# Variants of a minibinder against a FabA/FabZ dehydratase

The target was the beta-hydroxyacyl-(acyl-carrier-protein) dehydratase FabA/FabZ from Neisseriales.

Target sequence: MQHATLPIASDHPAYAGHFPGRPVLPGVVLLDHAMLAIEDACQLQLSGLLLAKFHSPVSPGQALRLEFRQDAAAVAFTLFHEQRKVADGKFAIAVEQAG

Starting binder sequence: MRRKKIAVKPGPIIDPNYPPEEEYYIEADEGRLYIIDKNGRRLLEIEKKVSVETTIKLFRKLFRGKEVESLDGELVPVEEVIEALEEVLARLNQ

Here is the predicted structure of the unmutated complex.
């Protein structure tokens, strides 16, 4: 099991307007940061999204911790704020078949 | 411009607050991006360039060669959705 902290700024531009009066980080931003952290830590390329579930919202200033584990063809992940599960899912690993 | 709607279940791409059992769709129409419900009701307009850019990036990388289900149940190549999103991004850059 590996860990990373996602460096998402409390003033991330995706918060504004999403949603008026309730700033919430869009799921695509969460997935993008998780994907980049996994690619960097595991030194691999991801090529598909096998599963993504969002359990609770992320507000400005909430620190995010990513936990992940690489299997043969996939990386499973869970995202937390403190003890609260924010999201979980699984990315497919790119296969180096053609160049 | 042809109107495009895609099915996103449970809806993680745009709105992480949506309950997993609810169906969200995204609609790209006339260079604007909306979150819509299963009845086609527009719930929210996505106006932020970073959100559109990130959606394009993820679709291009993670859904390459895939199809997505439209509101009408039709399968739409993700490349058509990306083209519509690129038009949204172009409008936002003006």
């Amino acid at each position: 099991m590996q860990h990373a902290t996602l460096p998402i700024a409390s003033d991330h531009p995706a918060y504004a307007g999403h949603f008026p009066g309730r700033p919430v980080l869009p799921g695509v931003v969460l997935l993008d940061h998780a994907m980049l952290a996994i690619e960097d830590a595991c030194q691999l390329q991801l090529s598909g999204l096998l599963l993504a579930k969002f359990h609770s919202p992320v507000s400005p200033g909430q620190a995010l911790r990513l936990e992940f584990r690489q299997d043969a063809a996939a990386v499973a992940f869970t995202l937390f704020h403190e003890q609260r599960k924010v999201a979980d899912g699984k990315f497919a690993i790119a296969v180096e078949q053609a160049g | 411009m042809r109107r495009k709607k895609i099915a996103v279940k449970p809806g993680p791409i745009i709105d992480p607050n949506y309950p997993p059992e609810e169906e969200y769709y995204i609609e790209a129409d006339e260079g604007r991006l909306y979150i819509i419900d299963k009845n086609g009701r527009r719930l929210l307009e996505i106006e932020k360039k970073v959100s559109v850019e990130t959606t394009i990036k993820l679709f291009r990388k993670l859904f390459r060669g895939k199809e997505v289900e439209s509101l009408d149940g039709e399968l739409v190549p993700v490349e058509e959705v990306i083209e519509a999103l690129e038009e949204v991004l172009a409008r936002l850059n003006q």

Every structure and every judgment of binding here came from computation, not from experiment.

(1) The first variant combined the loop mutations I13K, D15I and E22A. Binder Ile13 had rested on target Val28 and shared a backbone hydrogen bond with it, Asp15 had touched target Phe19, and Glu22 had no regular partner. The variant scored far below the starting design, which remained the working design. It could not be placed reliably on the target, so no contacts explained the result, though putting a charge beside the hydrophobic Val28 may have contributed.

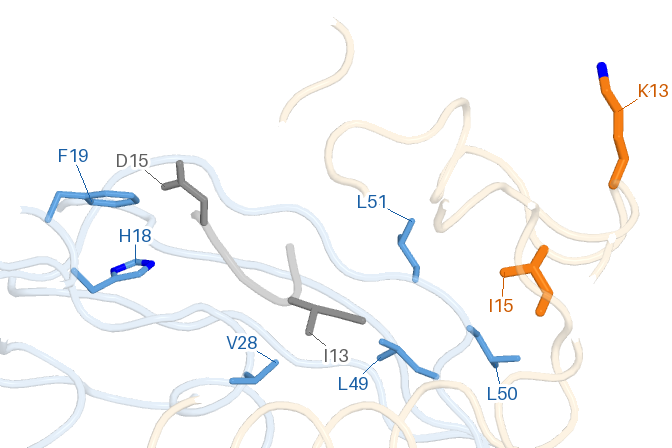
I13K and D15I laid onto the earlier pose, with old side chains in gray, new ones in orange, and target residues including His18, Phe19 and Val28 in blue. Throughout, dashed lines are the polar contacts of just the one model drawn; the text follows the consensus of the predictions, so the two can differ.

(2) P12F replaced a loop proline that had only grazed target Ala52 and Phe54. This variant scored above the starting design and became the working design. In a shifted pose, Phe12 lay against target Gly27, Val28, Leu31, Leu49 and Phe54 and made a backbone hydrogen bond with Gly27. Nearby, binder Ile14 picked up target Leu30 and Pro57. The aromatic ring probably filled a hydrophobic patch that proline was too small to cover.

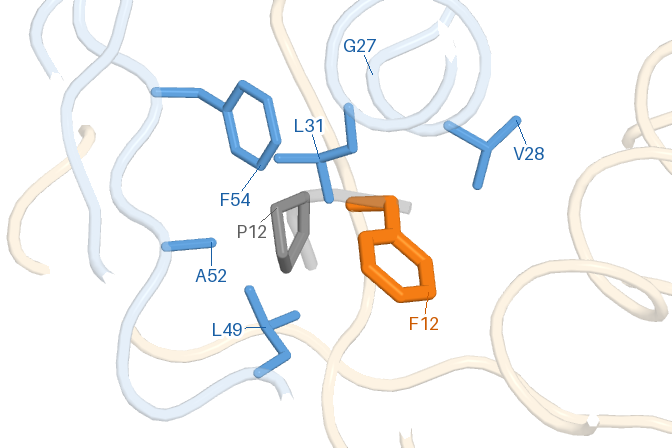
P12F with target Gly27, Val28, Leu31, Leu49, Ala52 and Phe54.

(3) I14K changed the loop isoleucine that now sat among target Gly27, Leu30, Phe54, Ser56 and Pro57. It scored far below the working design and was dropped. The pose moved, and Lys14 found no lasting partner. Burying a charge on this largely nonpolar surface was probably too costly, so the packing that isoleucine had supplied went unreplaced.

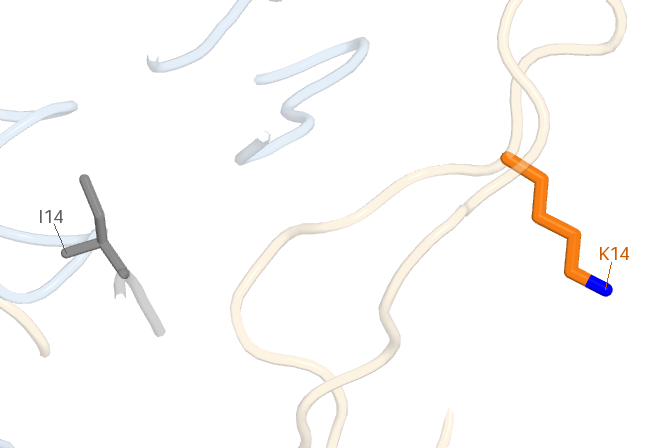
I14K, with the old binder laid onto the new pose and no target residues drawn.

(4) F63R altered the loop just past the binder's first helix, where Phe63 had brushed target Leu49. The variant scored below the working design, and phenylalanine stayed. Arg63 formed a hydrogen bond to the backbone of Leu49, but the binder shifted, and its Ile14 came away from target Leu30, Phe54 and Pro57. That lost packing seems to have outweighed the new contacts, which also included hydrogen bonds to target Gly27 and His18.

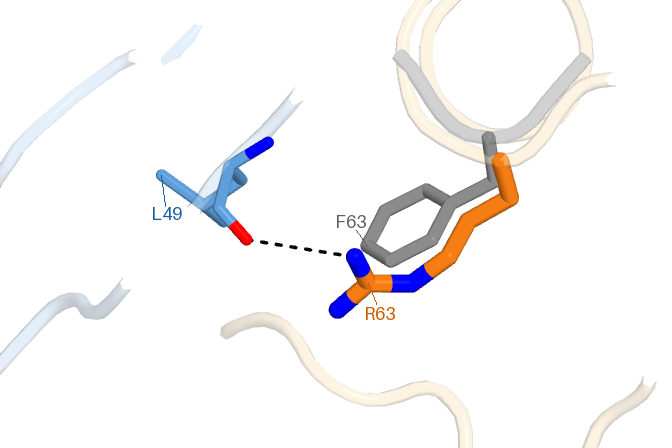
F63R beside target Leu49.

(5) The loop mutations I14Q, D15G and F63Y came together. Binder Ile14 had covered the patch around target Gly27 and Phe54, Asp15 by now had no consistent contact, and Phe63 lay at the edge of target Leu49. The combination scored above the working design, and all three mutations were carried forward. Gln14 stayed against Gly27 and Phe54 and hydrogen-bonded to the Gly27 backbone, Gly15 skimmed target Phe19, and Tyr63 engaged nothing steadily. Binder Tyr18 also gained target His55 and Ser56. A neutral amide can satisfy a backbone group without burying a charge, and glycine may have let the loop settle, but no mutation could be credited individually.

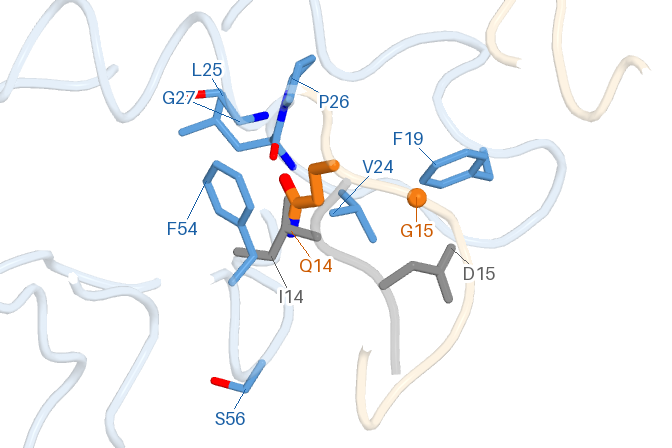
I14Q and D15G with target residues including Phe19, Gly27, Phe54 and Ser56.

(6) The next variant carried Q14R, Y18D and L44S. In the binder's loop, Gln14 had bonded to target Gly27 and Tyr18 had lain along target His55, Ser56 and Pro57. Leu44, on the binder's fourth strand, had met target His18, Phe19 and Pro20. The variant scored far below the working design and was set aside. In the altered pose neither Arg14 nor Asp18 held on to the target, and Ser44 scarcely reached His18. Packing had thinned at all three positions, and any of them could have been responsible.

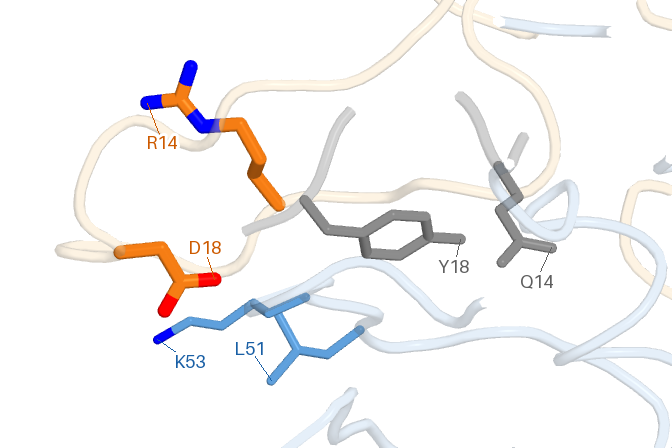
Q14R and Y18D near target Leu51 and Lys53, with the old binder laid onto the new pose.

(7) Q14V, P16S and Y18D all fell in one binder loop, where Gln14 had contacted target Gly27 and Phe54, Pro16 had touched target Phe19, and Tyr18 had covered target His55 through Pro57. This set scored below the working design and was not kept. The binder repositioned, with Val14 on target Val28, Ser16 still on Phe19, and Asp18 in a salt bridge with target Arg22. The new contacts apparently did not repay the loss of the glutamine's hydrogen bond and the tyrosine's broad surface.

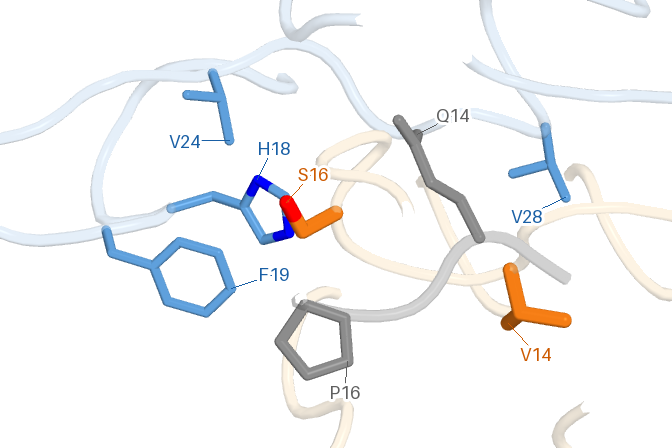
Q14V and P16S with target His18, Phe19, Val24 and Val28, the old binder laid onto the new pose.

(8) Y18R changed only the loop tyrosine lying on target His55, Ser56 and Pro57. It scored far below the working design, so tyrosine was retained. Arg18 made no persistent contact, and binder Ile35, Leu44 and Val50 lost target Phe19, Pro20 and His12, respectively. This single mutation suggested that the flat ring steadied the wider interface in a way that a flexible, charged chain could not.

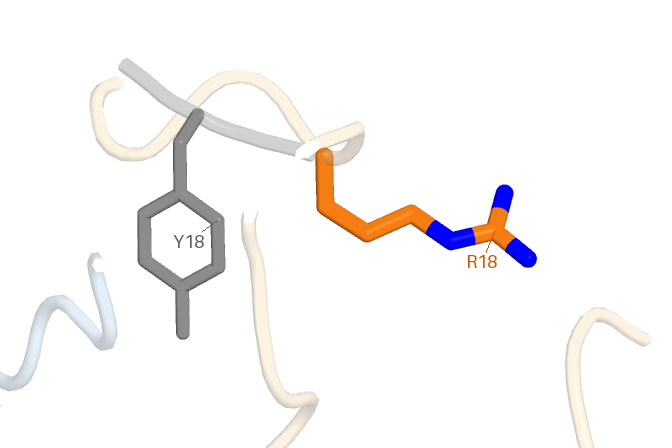
Y18R, with the old binder superposed on the new pose and no target residues drawn.

(9) Q14I, L62F and K66L were made together. Gln14 had supplied the hydrogen bond to target Gly27, Leu62 in the first helix had nestled among target Met35, Gly48, Leu49 and Phe91, and the loop residue Lys66 had just reached target Ser47 and Gly48. Scoring far below the working design, the variant was discarded. Phe62 kept the leucine's partners and added target Leu46 and Ser47, but Ile14 only grazed Gly27, Leu66 had no stable partner, and binder Tyr18 lost target His55. Isoleucine did not recover its earlier packing at position 14, which hinted that its fit depended on the rest of the binder.

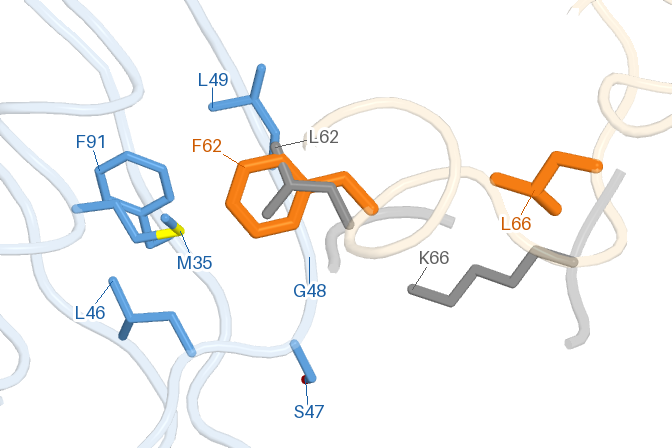
L62F and K66L with target Met35, Leu46, Ser47, Gly48, Leu49 and Phe91.

(10) Y18S and T54R replaced the loop tyrosine on target His55 through Pro57 and a first-helix threonine that had rested on target Val28 and Asp32. The pair scored far below the working design and went no further. No dependable pose emerged. Loss of the ring was a plausible cause, given Y18R, and arginine may also have been too long for the threonine's place, despite the acidic Asp32 nearby.

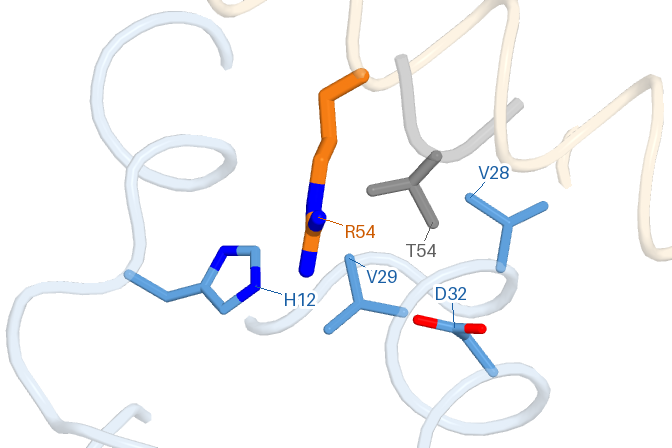
T54R with target His12, Val28, Val29 and Asp32.

(11) G15Y, K48L and L62Y involved two loop positions and the first helix. Gly15 had lightly touched target Phe19, as Lys48 had target Pro13 and Ala16, while Leu62 had occupied the site around target Met35 and Phe91. The variant scored far below the working design, which stood unchanged. Its placement was too uncertain for contacts to be read. A tyrosine hydroxyl may have suited the nonpolar site poorly, or the loop may not have accommodated a ring at position 15.

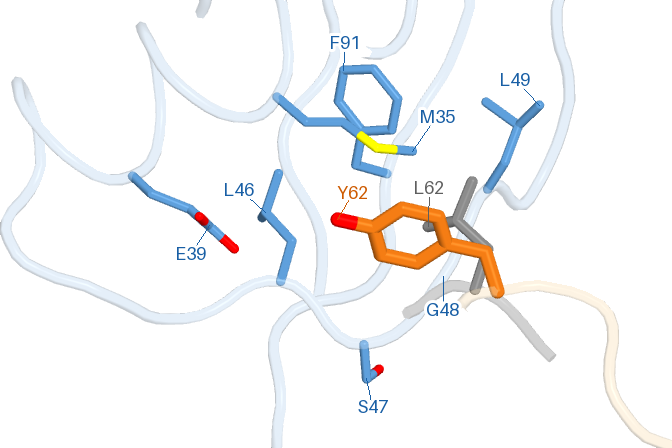
L62Y with target residues including Met35, Glu39, Leu49 and Phe91.

(12) In the variant with L44E, L62G and K66S, the replaced strand leucine had lain against target His18, Phe19 and Pro20, the helix leucine against target Met35, Gly48, Leu49 and Phe91, and the lysine loosely beside target Ser47 and Gly48. It scored far below the working design and was left behind. The modelling gave no trustworthy pose. Removing two hydrophobic contacts at once was a likely cause, and glycine could also have loosened the end of the helix.

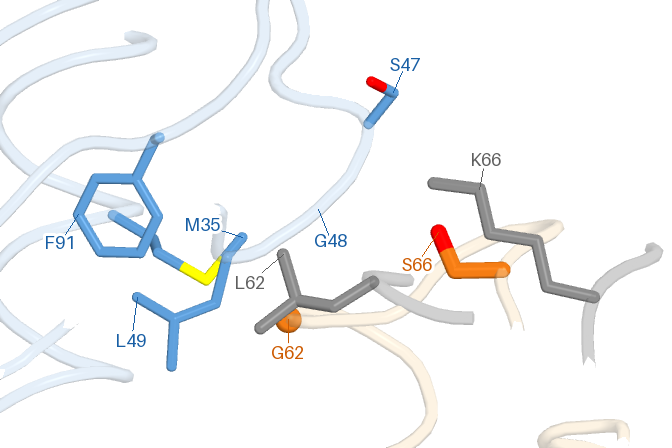
L62G and K66S with target Met35, Ser47, Gly48, Leu49 and Phe91.

(13) P20Q, V50I and L58W came next. The binder's loop residue Pro20 had made glancing contact with target Phe54. In its first helix, Val50 had sat on target His12, Pro13 and Ala14, and Leu58 on target Val28, Asp32 and Met35. The three together scored far below the working design, and none was kept. With no reliable pose, the cause remained open, although tryptophan may have been too bulky where the binder's helix met the target's.

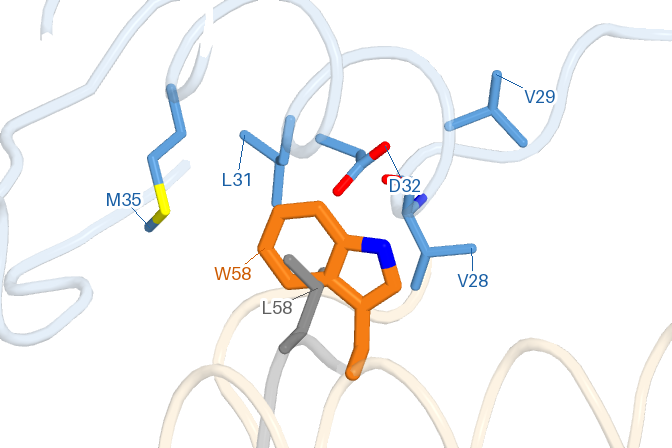
L58W with target Val28, Val29, Leu31, Asp32 and Met35.

(14) G15A and Y18D, at the loop positions by target Phe19 and His55 through Pro57, were combined with K61R in the first helix. Lys61 had lain against target Met35 and Leu46, with a salt bridge to target Glu39 and a hydrogen bond to the Leu46 backbone. This variant scored far below the working design and was not adopted. Arg61 kept Met35 and the salt bridge but lost Leu46, Ala15 brushed target Pro57, and Asp18 had no regular contact. Binder Gln14 also lost its hydrogen bond to target Gly27. As with the other replacements of Tyr18, disturbance of the loop was a likely contributor.

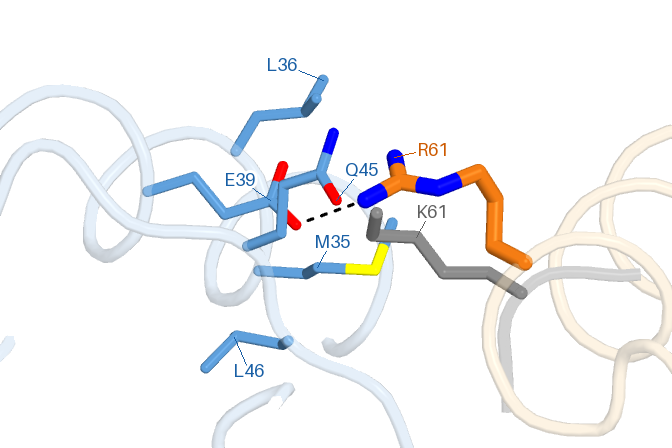
K61R with target Met35, Leu36, Glu39, Gln45 and Leu46.

(15) K48N and S51E lay around the start of the binder's first helix. Lys48, in the preceding loop, had only skimmed target Pro13 and Ala16, and Ser51 had been similarly loose against target Ala14, Pro26 and Val28. The pair scored above the working design and replaced it. Asn48 hydrogen-bonded to the backbone of target Pro13, Ala14 and Ala16, while Glu51 hydrogen-bonded to target His18 and leaned on Pro26. Along the helix, Thr54 gained target Val29 and Leu58 gained target Leu31, although some packing on target His18 and Phe19 was lost elsewhere. Turning marginal contacts into specific hydrogen bonds probably accounted for the gain, but the two mutations were not separated.

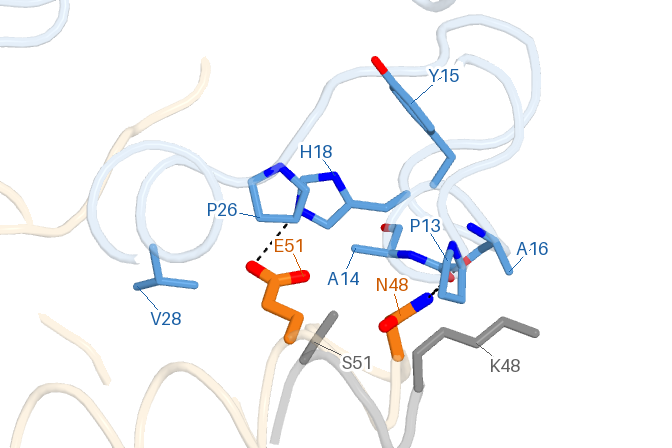
K48N and S51E with target residues including Pro13, Ala14, Ala16, His18 and Pro26.

(16) K61R was made alone, at the helix lysine that paired with target Glu39, touched target Met35 and bonded to the backbone of target Leu46. It scored about level with the working design, and lysine was left in place. Arg61 preserved the salt bridge and the Met35 contact but gave up Leu46, and binder Leu58 lost Met35. Either long, positive side chain seemed to serve here, which pointed to the loop mutations as the likelier trouble in variant 14.

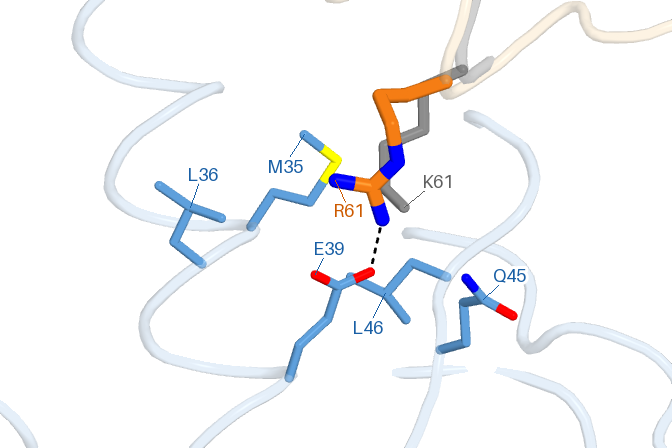
K61R alone, with target Met35, Leu36, Glu39, Gln45 and Leu46.

The best design overall was variant 15, carrying P12F, I14Q, D15G, K48N, S51E and F63Y. It scored far above the start, and its interface was predicted with confidence.

Final binder sequence: MRRKKIAVKPGFIQGPNYPPEEEYYIEADEGRLYIIDKNGRRLLEIENKVEVETTIKLFRKLYRGKEVESLDGELVPVEEVIEALEEVLARLNQ

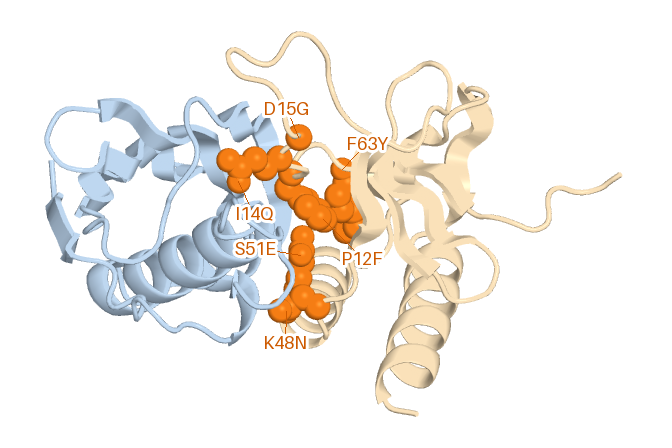
The whole final complex, with the target in pale blue, the binder in pale orange and the side chains that differ from the start as orange spheres.

The predictions favored a binder that held this target with a loop and a helix. In the loop, they favored an aromatic ring at position 12 against target Val28, Leu31 and Leu49, and tyrosine at 18 along target His55 through Pro57, both supported by single mutations. Position 14 did best with an uncharged side chain beside target Gly27 and Phe54, in the final design a hydrogen-bonding glutamine followed by glycine.

Along the helix, the favored design set modestly sized side chains, Val50, Thr54, Leu58 and Leu62, against a target surface that included Pro13, Val28, Met35 and Phe91. Positive charges at binder positions 57 and 61 paired with target Asp32 and Glu39, with lysine and arginine about equal at 61. Near the start of the helix, Asn48 and Glu51 together supplied hydrogen bonds to the target's backbone and its His18, while binder Leu44 covered target Phe19.

The predictions argued against positive charges at binder positions 14 and 63, and against replacing Tyr18 with a small or charged residue. Large rings at 58 or 62 and removal of the leucines at 44 and 62 also appeared unfavorable, though only in combination with other mutations. An added hydrogen bond or salt bridge did not by itself improve predicted binding when the loop lost its established packing.